# Reshaping a helical minibinder for a flagellar hook capping protein

The starting design is a 70-residue minibinder whose two helices lie along a mostly helical face of the flagellar hook capping protein from Alicyclobacillus.

Target: MSQVTGPGSTLSQNAFLKLMVMQMQYQNPLQPQSSSQFLSQLAQFTSLEQMTNVASTDTQNLFVSQLSVEQKLIGQKVTFQNPDQTTSTGTVTGIKIVKGTPQLMVNGTTVALTSLTQIGGA

Starting binder: DELKRALRRLARAIVKNSRAIEALEERRRELGDGDYADELDEFIRALKEGHDEAVRSAVKIAELIAQQES

Predicted starting complex, target first:
């Protein structure tokens, strides 16, 4: 029994829809479904499944696009703001995935793109 | 110019992502507060968090490119 899967973790793209299908298969003896009602309910869930698949696919494309931007920064000198509000400079040596988000590797630490204050600077 | 090209691709992905989220939110409203509403709300929330982070990153990079060229 999984009690705590955080809201920031990716739901399995099919877990939600599998739960819907399982509930449709459990019959309530006091309230049986008609063929028309079953087909209408199935059509609604199928449409929702297709839309969640599109959203998941677009999220994957978004992630790849973010990686592509960060890849173009590898080898470049950047200036960034540290958590203590000081600034540092360094050369981007790679990319690391932190909590599902690609971040830059600079000076042996991870740096979010939103922390950058300058690209280049030679 | 490779960086600018990558940023344009990211911007297009952001727009597609926004449209997909809006379509899913519309379908969620049609579903109402019935079964599975909480699970779908959590899924949509996660999508929006990733979308908002991508937008912040894209805006920051665009600003820095503009500074570089001024």
């Amino acid at each position: 029994m999984s009690q705590v899967t955080g809201p920031g973790s990716t739901l399995s793209q099919n877990a939600f829809l599998k739960l819907m299908v399982m509930q449709m298969q459990y019959q309530n003896p006091l309230q049986p479904q008609s063929s028309s009602q079953f087909l209408s309910q199935l059509a609604q869930f199928t449409s929702l499944e297709q839309m969640t698949n599109v959203a998941s696919t677009d999220t994957q494309n978004l992630f790849v696009s973010q990686l592509s931007v960060e890849q173009k920064l590898i080898g470049q000198k950047v200036t960034f703001q540290n958590p203590d509000q000081t600034t540092s400079t360094g050369t981007v040596t790679g990319i690391k995935i932190v909590k599902g988000t690609p971040q830059l590797m600079v000076n042996g630490t991870t740096v979010a793109l939103t922390s950058l204050t300058q690209i280049g600077g030679a | 110019d490779e960086l600018k090209r990558a940023l344009r691709r990211l911007a297009r992905a952001i727009v597609k992502n926004s449209r997909a989220i809006e379509a899913l939110e519309e379908r969620r409203r049609e579903l109402g507060d019935g079964d599975y509403a909480d699970e779908l709300d959590e899924f949509i929330r996660a999508l929006k968090e990733g979308h908002d982070e991508a937008v912040r990153s894209a805006v920051k990079i665009a600003e820095l490119i503009a500074q570089q060229e001024s």

Binder helix 1 runs from target K72 past L62 to L48, and helix 2 returns from around target F16 to the stretch from L113 to I119. All structures and binding outcomes here are computed, not measured. Each variant is built on the running best and compared with it, and replacements always refer to binder residues.

## A46->Y, E49->S and K60->H

K60 rests on target T114, while A46 and E49 have no steady contact. What do these replacements do to binding?

Predicted binding becomes much weaker, with no reliable placement on the target. The original contacts do not reveal which replacement is responsible.

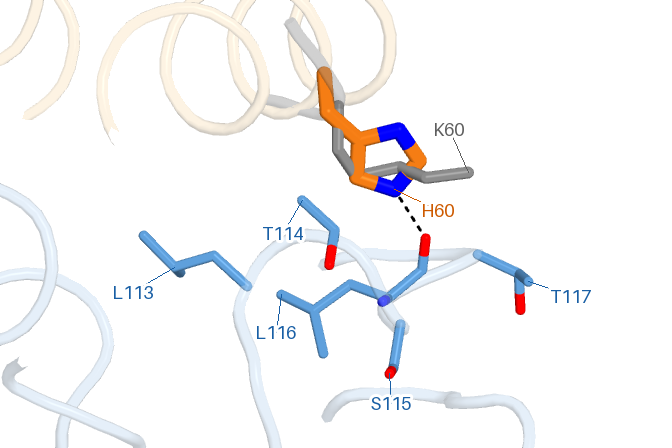
K60->H near target T114 and L116, with the old side chain gray, the new one orange and target residues blue. Only one of the repeated predictions is pictured each time, with dashes for its possible hydrogen bonds; some don't hold up in repeat predictions, and the text doesn't count them.

## N17->L, G50->V and E53->H

N17 hydrogen-bonds to target T59 and touches L62; G50 and E53 graze target L62 and T101, respectively. Would you expect this variant to destabilise the complex?

Yes, probably severely, and no dependable pose emerges. Leucine cannot make the side-chain hydrogen bond to target T59, which may contribute.

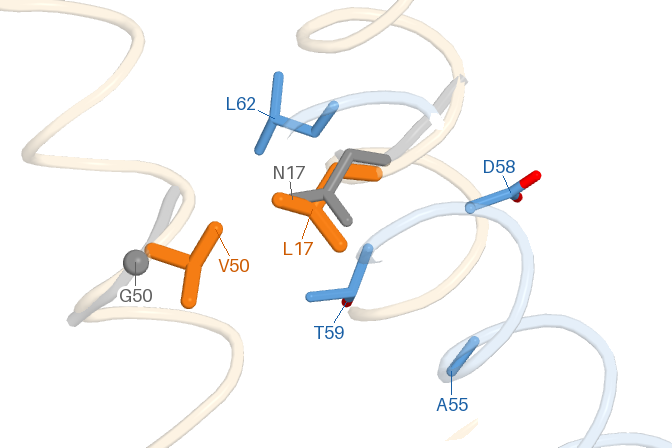
N17->L and G50->V, overlaid on the earlier pose, near target T59 and L62.

## K16->S, A23->L and L24->G

K16 forms a salt bridge with target D58, A23 brushes target M51, and L24 lies against target M51 and T52. Is this variant an improvement?

No, it is a large predicted step backward, with uncertain docking. Serine gives up the charge pair, and glycine removes a nonpolar side chain and may loosen the helix.

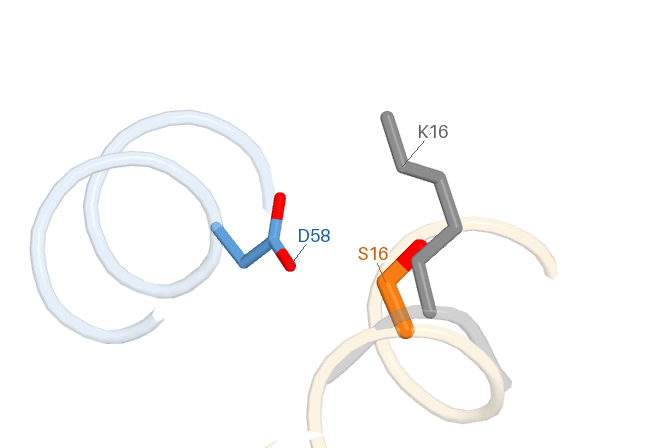
K16->S, overlaid on the earlier pose, beside target D58.

## L7->P, R27->F and L40->V

L7 grazes target V69, R27 lies along target L48 and M51, and L40 meets target F16 and L48. How does binding respond?

It is expected to weaken sharply, and no convincing complex forms. Proline inside helix 1 is a plausible culprit because it interrupts backbone hydrogen bonding.

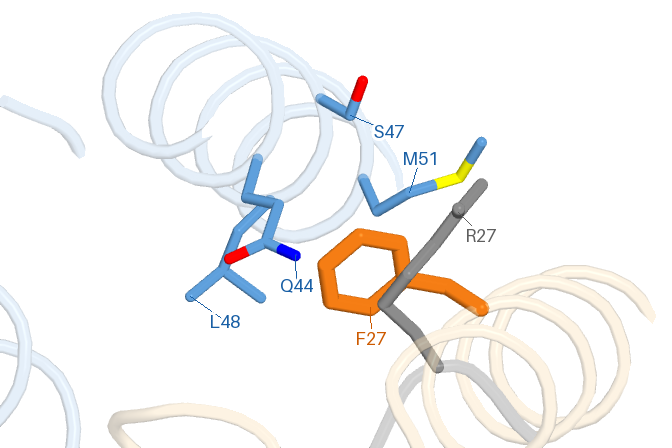
R27->F near target L48 and M51.

## A6->M and L24->E

A6 sits against target S68 and V69, and L24 against target M51 and T52. Is the complex likely to be destabilised?

Yes, greatly; the prediction finds no settled pose. Methionine may crowd a close approach, while glutamate puts charge beside the nonpolar target M51.

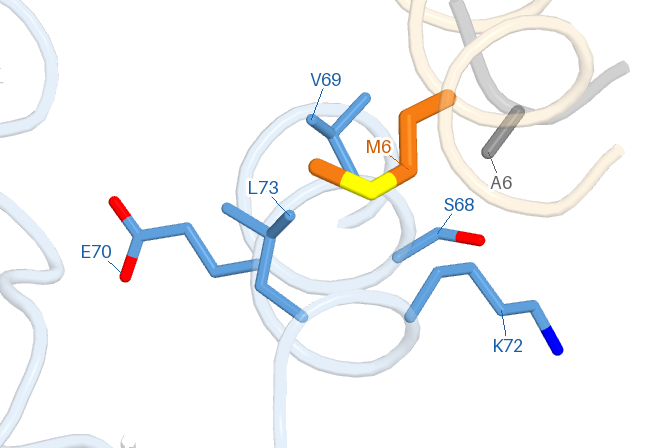
A6->M, overlaid on the earlier pose, near target S68 and V69.

## I14->F, N17->D and Y36->L

I14 and N17 touch target L62, with N17 also bonding to T59. Y36 covers target F16, L19, M20, Q23 and F45, hydrogen-bonding to Q23. Does this variant beat the running best?

No, it is a predicted step backward. F14 still meets target L62 and D17 bonds to target T59, but L36 reaches only target F16 and F45, and I61 loses target V69. Reduced packing may matter, as may placing aspartate against the like-charged target D58.

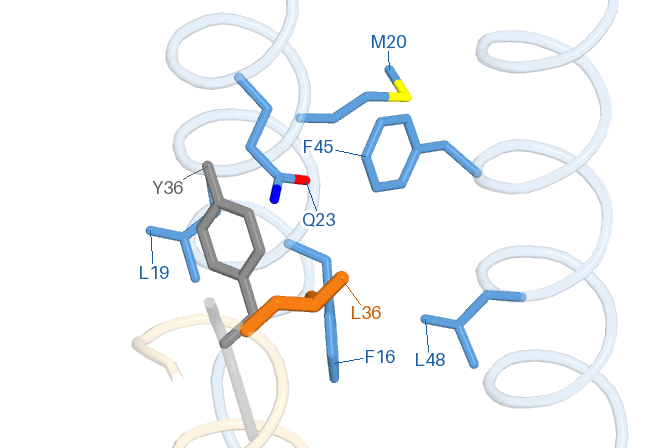
Y36->L among target F16, Q23 and F45.

## Y36->K and L47->P

Y36 spans that same largely hydrophobic patch, and L47 skims target A55 and T59. What is the consequence for binding?

Modelled binding becomes weaker. The binder shifts, K36 finds no steady partner, P47 only grazes target T59, and R27 leaves target L48. Lost ring packing and a proline in helix 2 could both contribute.

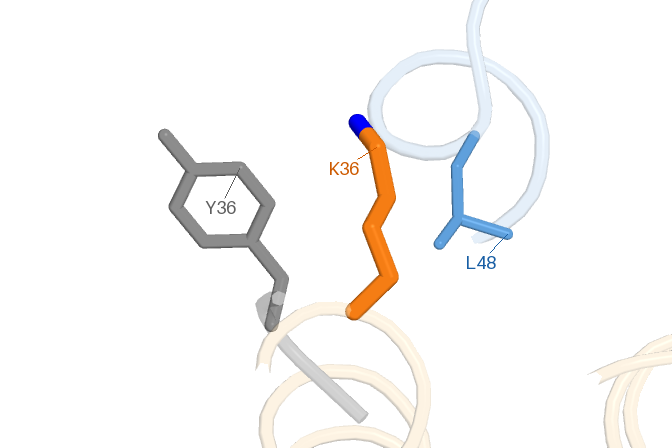
Y36->K near target L48, with the old binder overlaid on the new pose.

## A54->L and L64->F

A54 faces target L62 and Q66; L64 nestles against target L116, T117 and I119. Would you expect a less stable complex?

Yes, far less stable by prediction, with no trustworthy pose. Both side chains grow at already occupied sites, suggesting crowding.

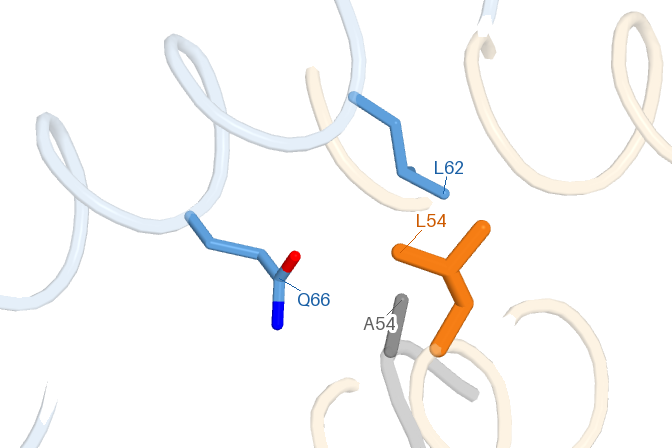
A54->L, overlaid on the earlier pose, near target L62 and Q66.

## R27->Y, G50->I and K60->R

R27 contacts target L48 and M51, G50 brushes target L62, and K60 touches target T114. Is this an improvement on the running best?

Yes, a predicted improvement, and all three replacements carry forward. Y27 covers target S47, L48 and M51, I50 meets target T59, and R60 hydrogen-bonds to the backbone of target T114 and L116. A20 also gains target D58, while Y36 loses target F16. Added packing and arginine's multiple hydrogen-bond donors may share the credit.

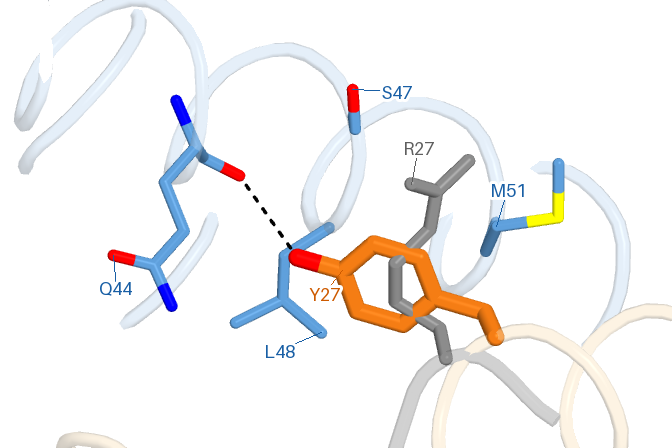
R27->Y near target S47, L48 and M51.

## A6->I, A46->T and E53->Y

In the new running best, A6 touches target V69, E53 touches target T101, and A46 has no steady partner. What happens to binding?

Computed binding falls steeply, leaving the placement unresolved. Extra bulk at position 6 is again suspect, and isoleucine and threonine favor helices less than alanine does.

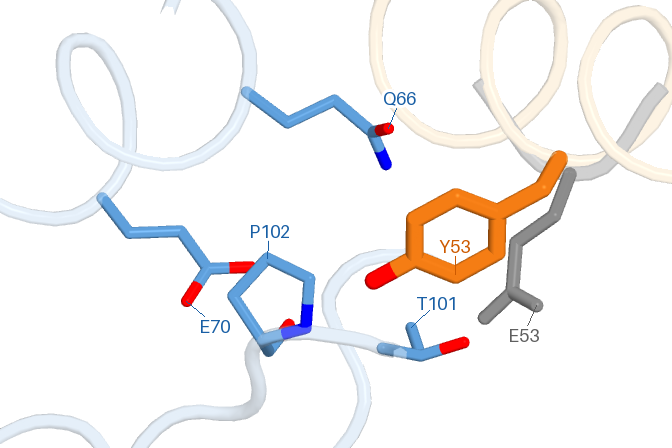
E53->Y, overlaid on the earlier pose, near target Q66 and T101.

## A6->I, Y36->E and L40->A

A6 meets target V69, Y36 now only skims target Q23 and L48, and L40 leans on target L48. Should this destabilise the complex?

Yes, strong destabilisation is predicted, without a credible pose. Crowding at position 6 and lost hydrophobic surface at 36 and 40 are both possible causes.

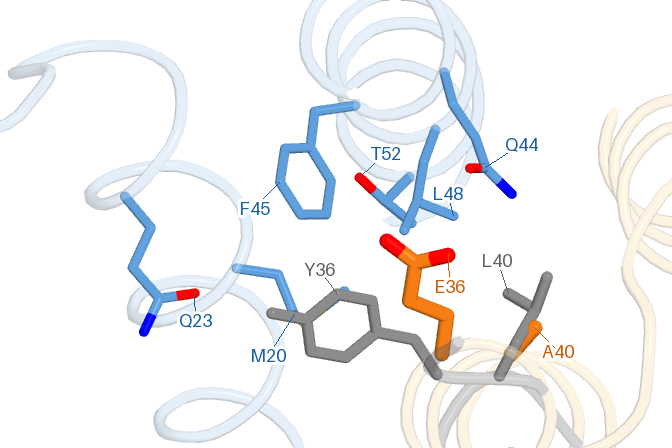
Y36->E and L40->A, overlaid on the earlier pose, near target Q23 and L48.

## A13->S and N17->H

Both original residues touch target L62, and N17 hydrogen-bonds to target T59. Does this variant improve on the running best?

No, it is predicted to be far worse and docks unreliably. Serine is more polar and less helix-friendly than alanine, but this pair alone cannot assign blame.

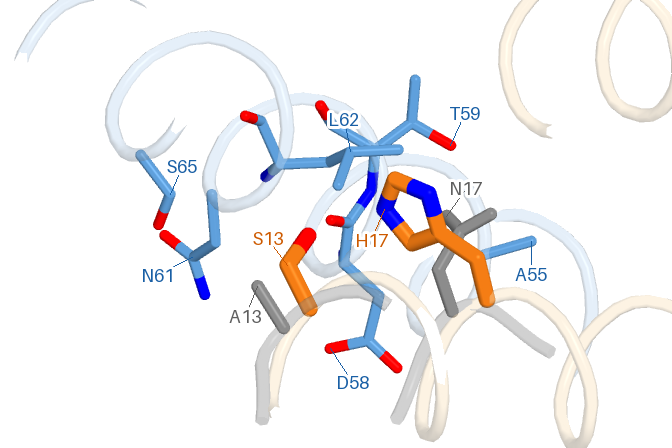
A13->S and N17->H, overlaid on the earlier pose, near target T59 and L62.

## Y27->R, A54->Y and R60->S

Y27 covers target S47, L48 and M51, A54 faces target L62 and Q66, and R60 bonds to the backbone of target T114 and L116. How is binding affected?

It is expected to become much weaker, with no clear binding position. Serine is probably too short for arginine's bonds, and tyrosine may overfill position 54.

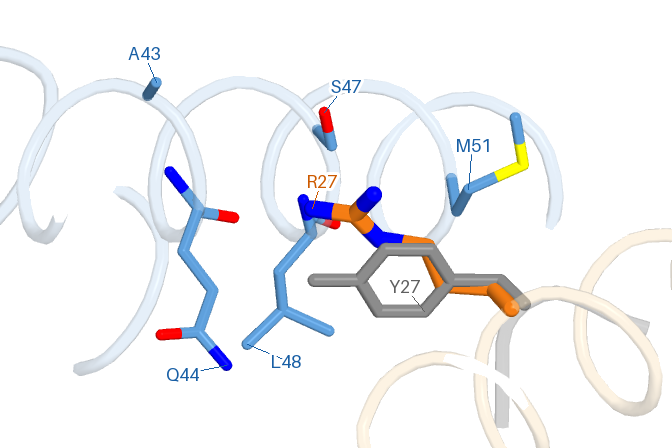
Y27->R, overlaid on the earlier pose, near target L48 and M51.

## N17->H and V59->K

N17 touches target L62 and bonds to target T59, whereas binder V59 makes no steady contact. Would you expect destabilisation?

No, the complex is likely stabilised, and both replacements join the running best. H17 keeps the hydrogen bond and lies against target D58, T59 and L62, although A20, L47 and E53 lose their contacts with target D58, T59 and T101, respectively. Binder K59 has no steady partner, so any benefit from it is probably indirect. Histidine evidently can fit, casting suspicion on A13->S in the earlier pair.

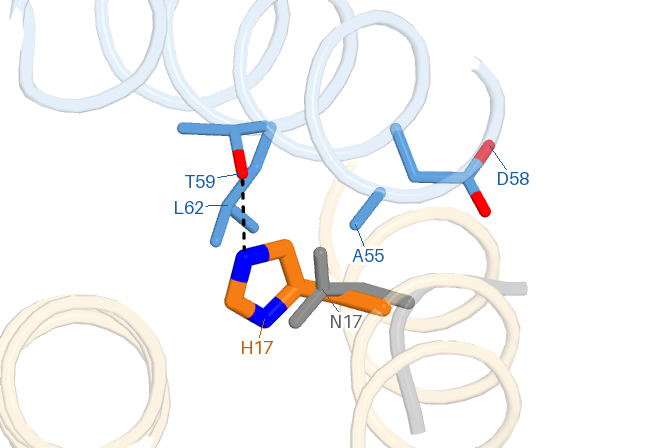
N17->H near target D58, T59 and L62.

## R9->S and L40->A

R9 now only grazes target S65 and S68, and L40 rests on target L48. Is this variant an advance?

No, the prediction is a step backward. S9 skims target S65 and A40 loses steady contact, while Y36 gains target M22 and F43 gains target L11. Alanine is probably too short to cover target L48.

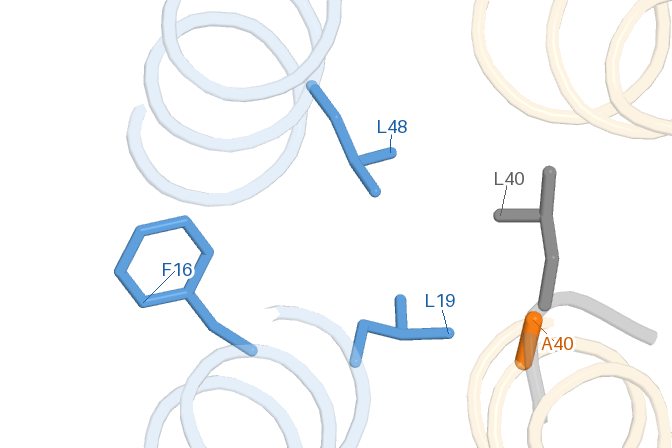
L40->A near target F16 and L48.

## L24->Y, A37->D and A54->K

L24 touches target M51, A54 touches target L62, and A37 has no steady contact. What follows for binding?

Predicted binding weakens greatly, and the pose is indeterminate. Every enlargement of A54 has accompanied such a result, suggesting limited room, though none comes alone.

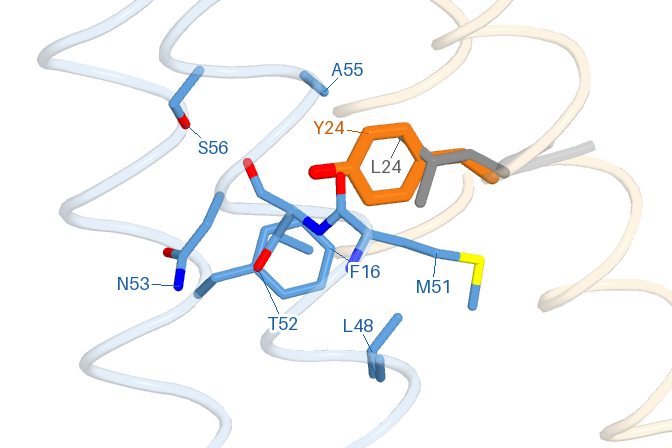
L24->Y, overlaid on the earlier pose, near target M51 and T52.

## K16->E, L24->I and Q67->R

K16 lies against target D58, L24 against target M51, and Q67 brushes target T117. Is the complex likely to lose stability?

Yes, it is likely destabilised. I24 retains target M51, R67 bonds to the backbone of target T117, and A13 gains target N61. However, E16 hardly reaches target D58, and repulsion between these acids may outweigh the gains.

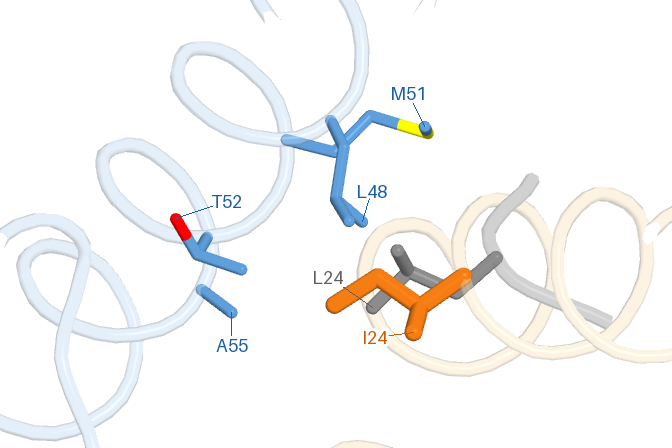
L24->I near target M51 and T52.

## L10->H, E42->R and F43->Y

L10 contacts target S65, Q66 and V69, F43 contacts target T52 and A55, and E42 now lacks a steady partner. Does this variant outperform the running best?

Yes, it is a predicted improvement, and all three replacements are kept. H10 retains leucine's contacts, adds target L62 and hydrogen-bonds to target S65. Y43 keeps its packing and bonds to the backbone of target T52, while R42 makes no steady contact. Both rings plausibly help by adding polar bonds without sacrificing packing.

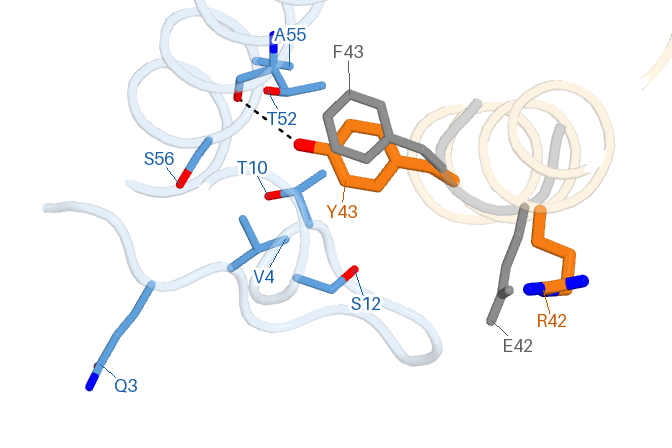
F43->Y and E42->R near target T52, A55 and S56.

## What this target wants

That last variant is the overall best, with a confidently modelled interface and far better predicted binding than the start.

Final binder: DELKRALRRHARAIVKHSRAIEALEEYRRELGDGDYADELDRYIRALKEIHDEAVRSAKRIAELIAQQES

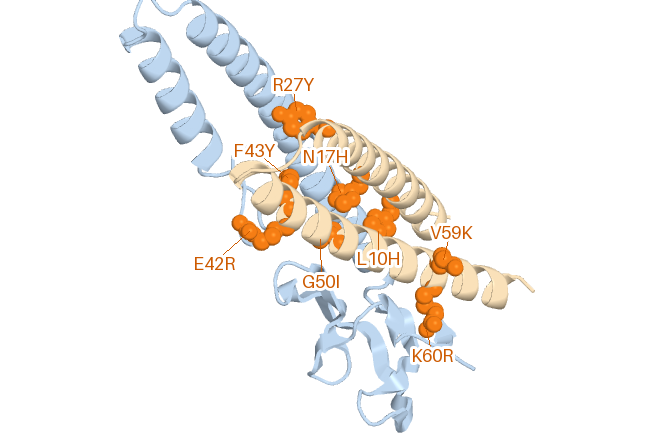
The final complex, with the target pale blue, the binder pale orange and changed side chains as orange spheres.

Because replacements come in groups, single-position preferences remain inferences. The predictions favor rings that both pack and hydrogen-bond: binder H10 and H17 at target S65 and T59, and binder Y27 and Y43 at the backbone of target Q44 and T52. They also favor nonpolar cover from binder L24 on target M51, L40 on target L48 and I50 on target T59, with binder Y36 retained near target F16.

At the other end, binder R60 and Q68 bond to exposed target backbone, binder L64 packs along target L116 to I119, and binder E2 pairs with target K72. The predictions favor keeping alanine at binder positions 6, 13 and 54, where the helices appear to approach the target closely. They disfavor proline within the helices, shortening binder L40, and acidic side chains facing target D58 or M51.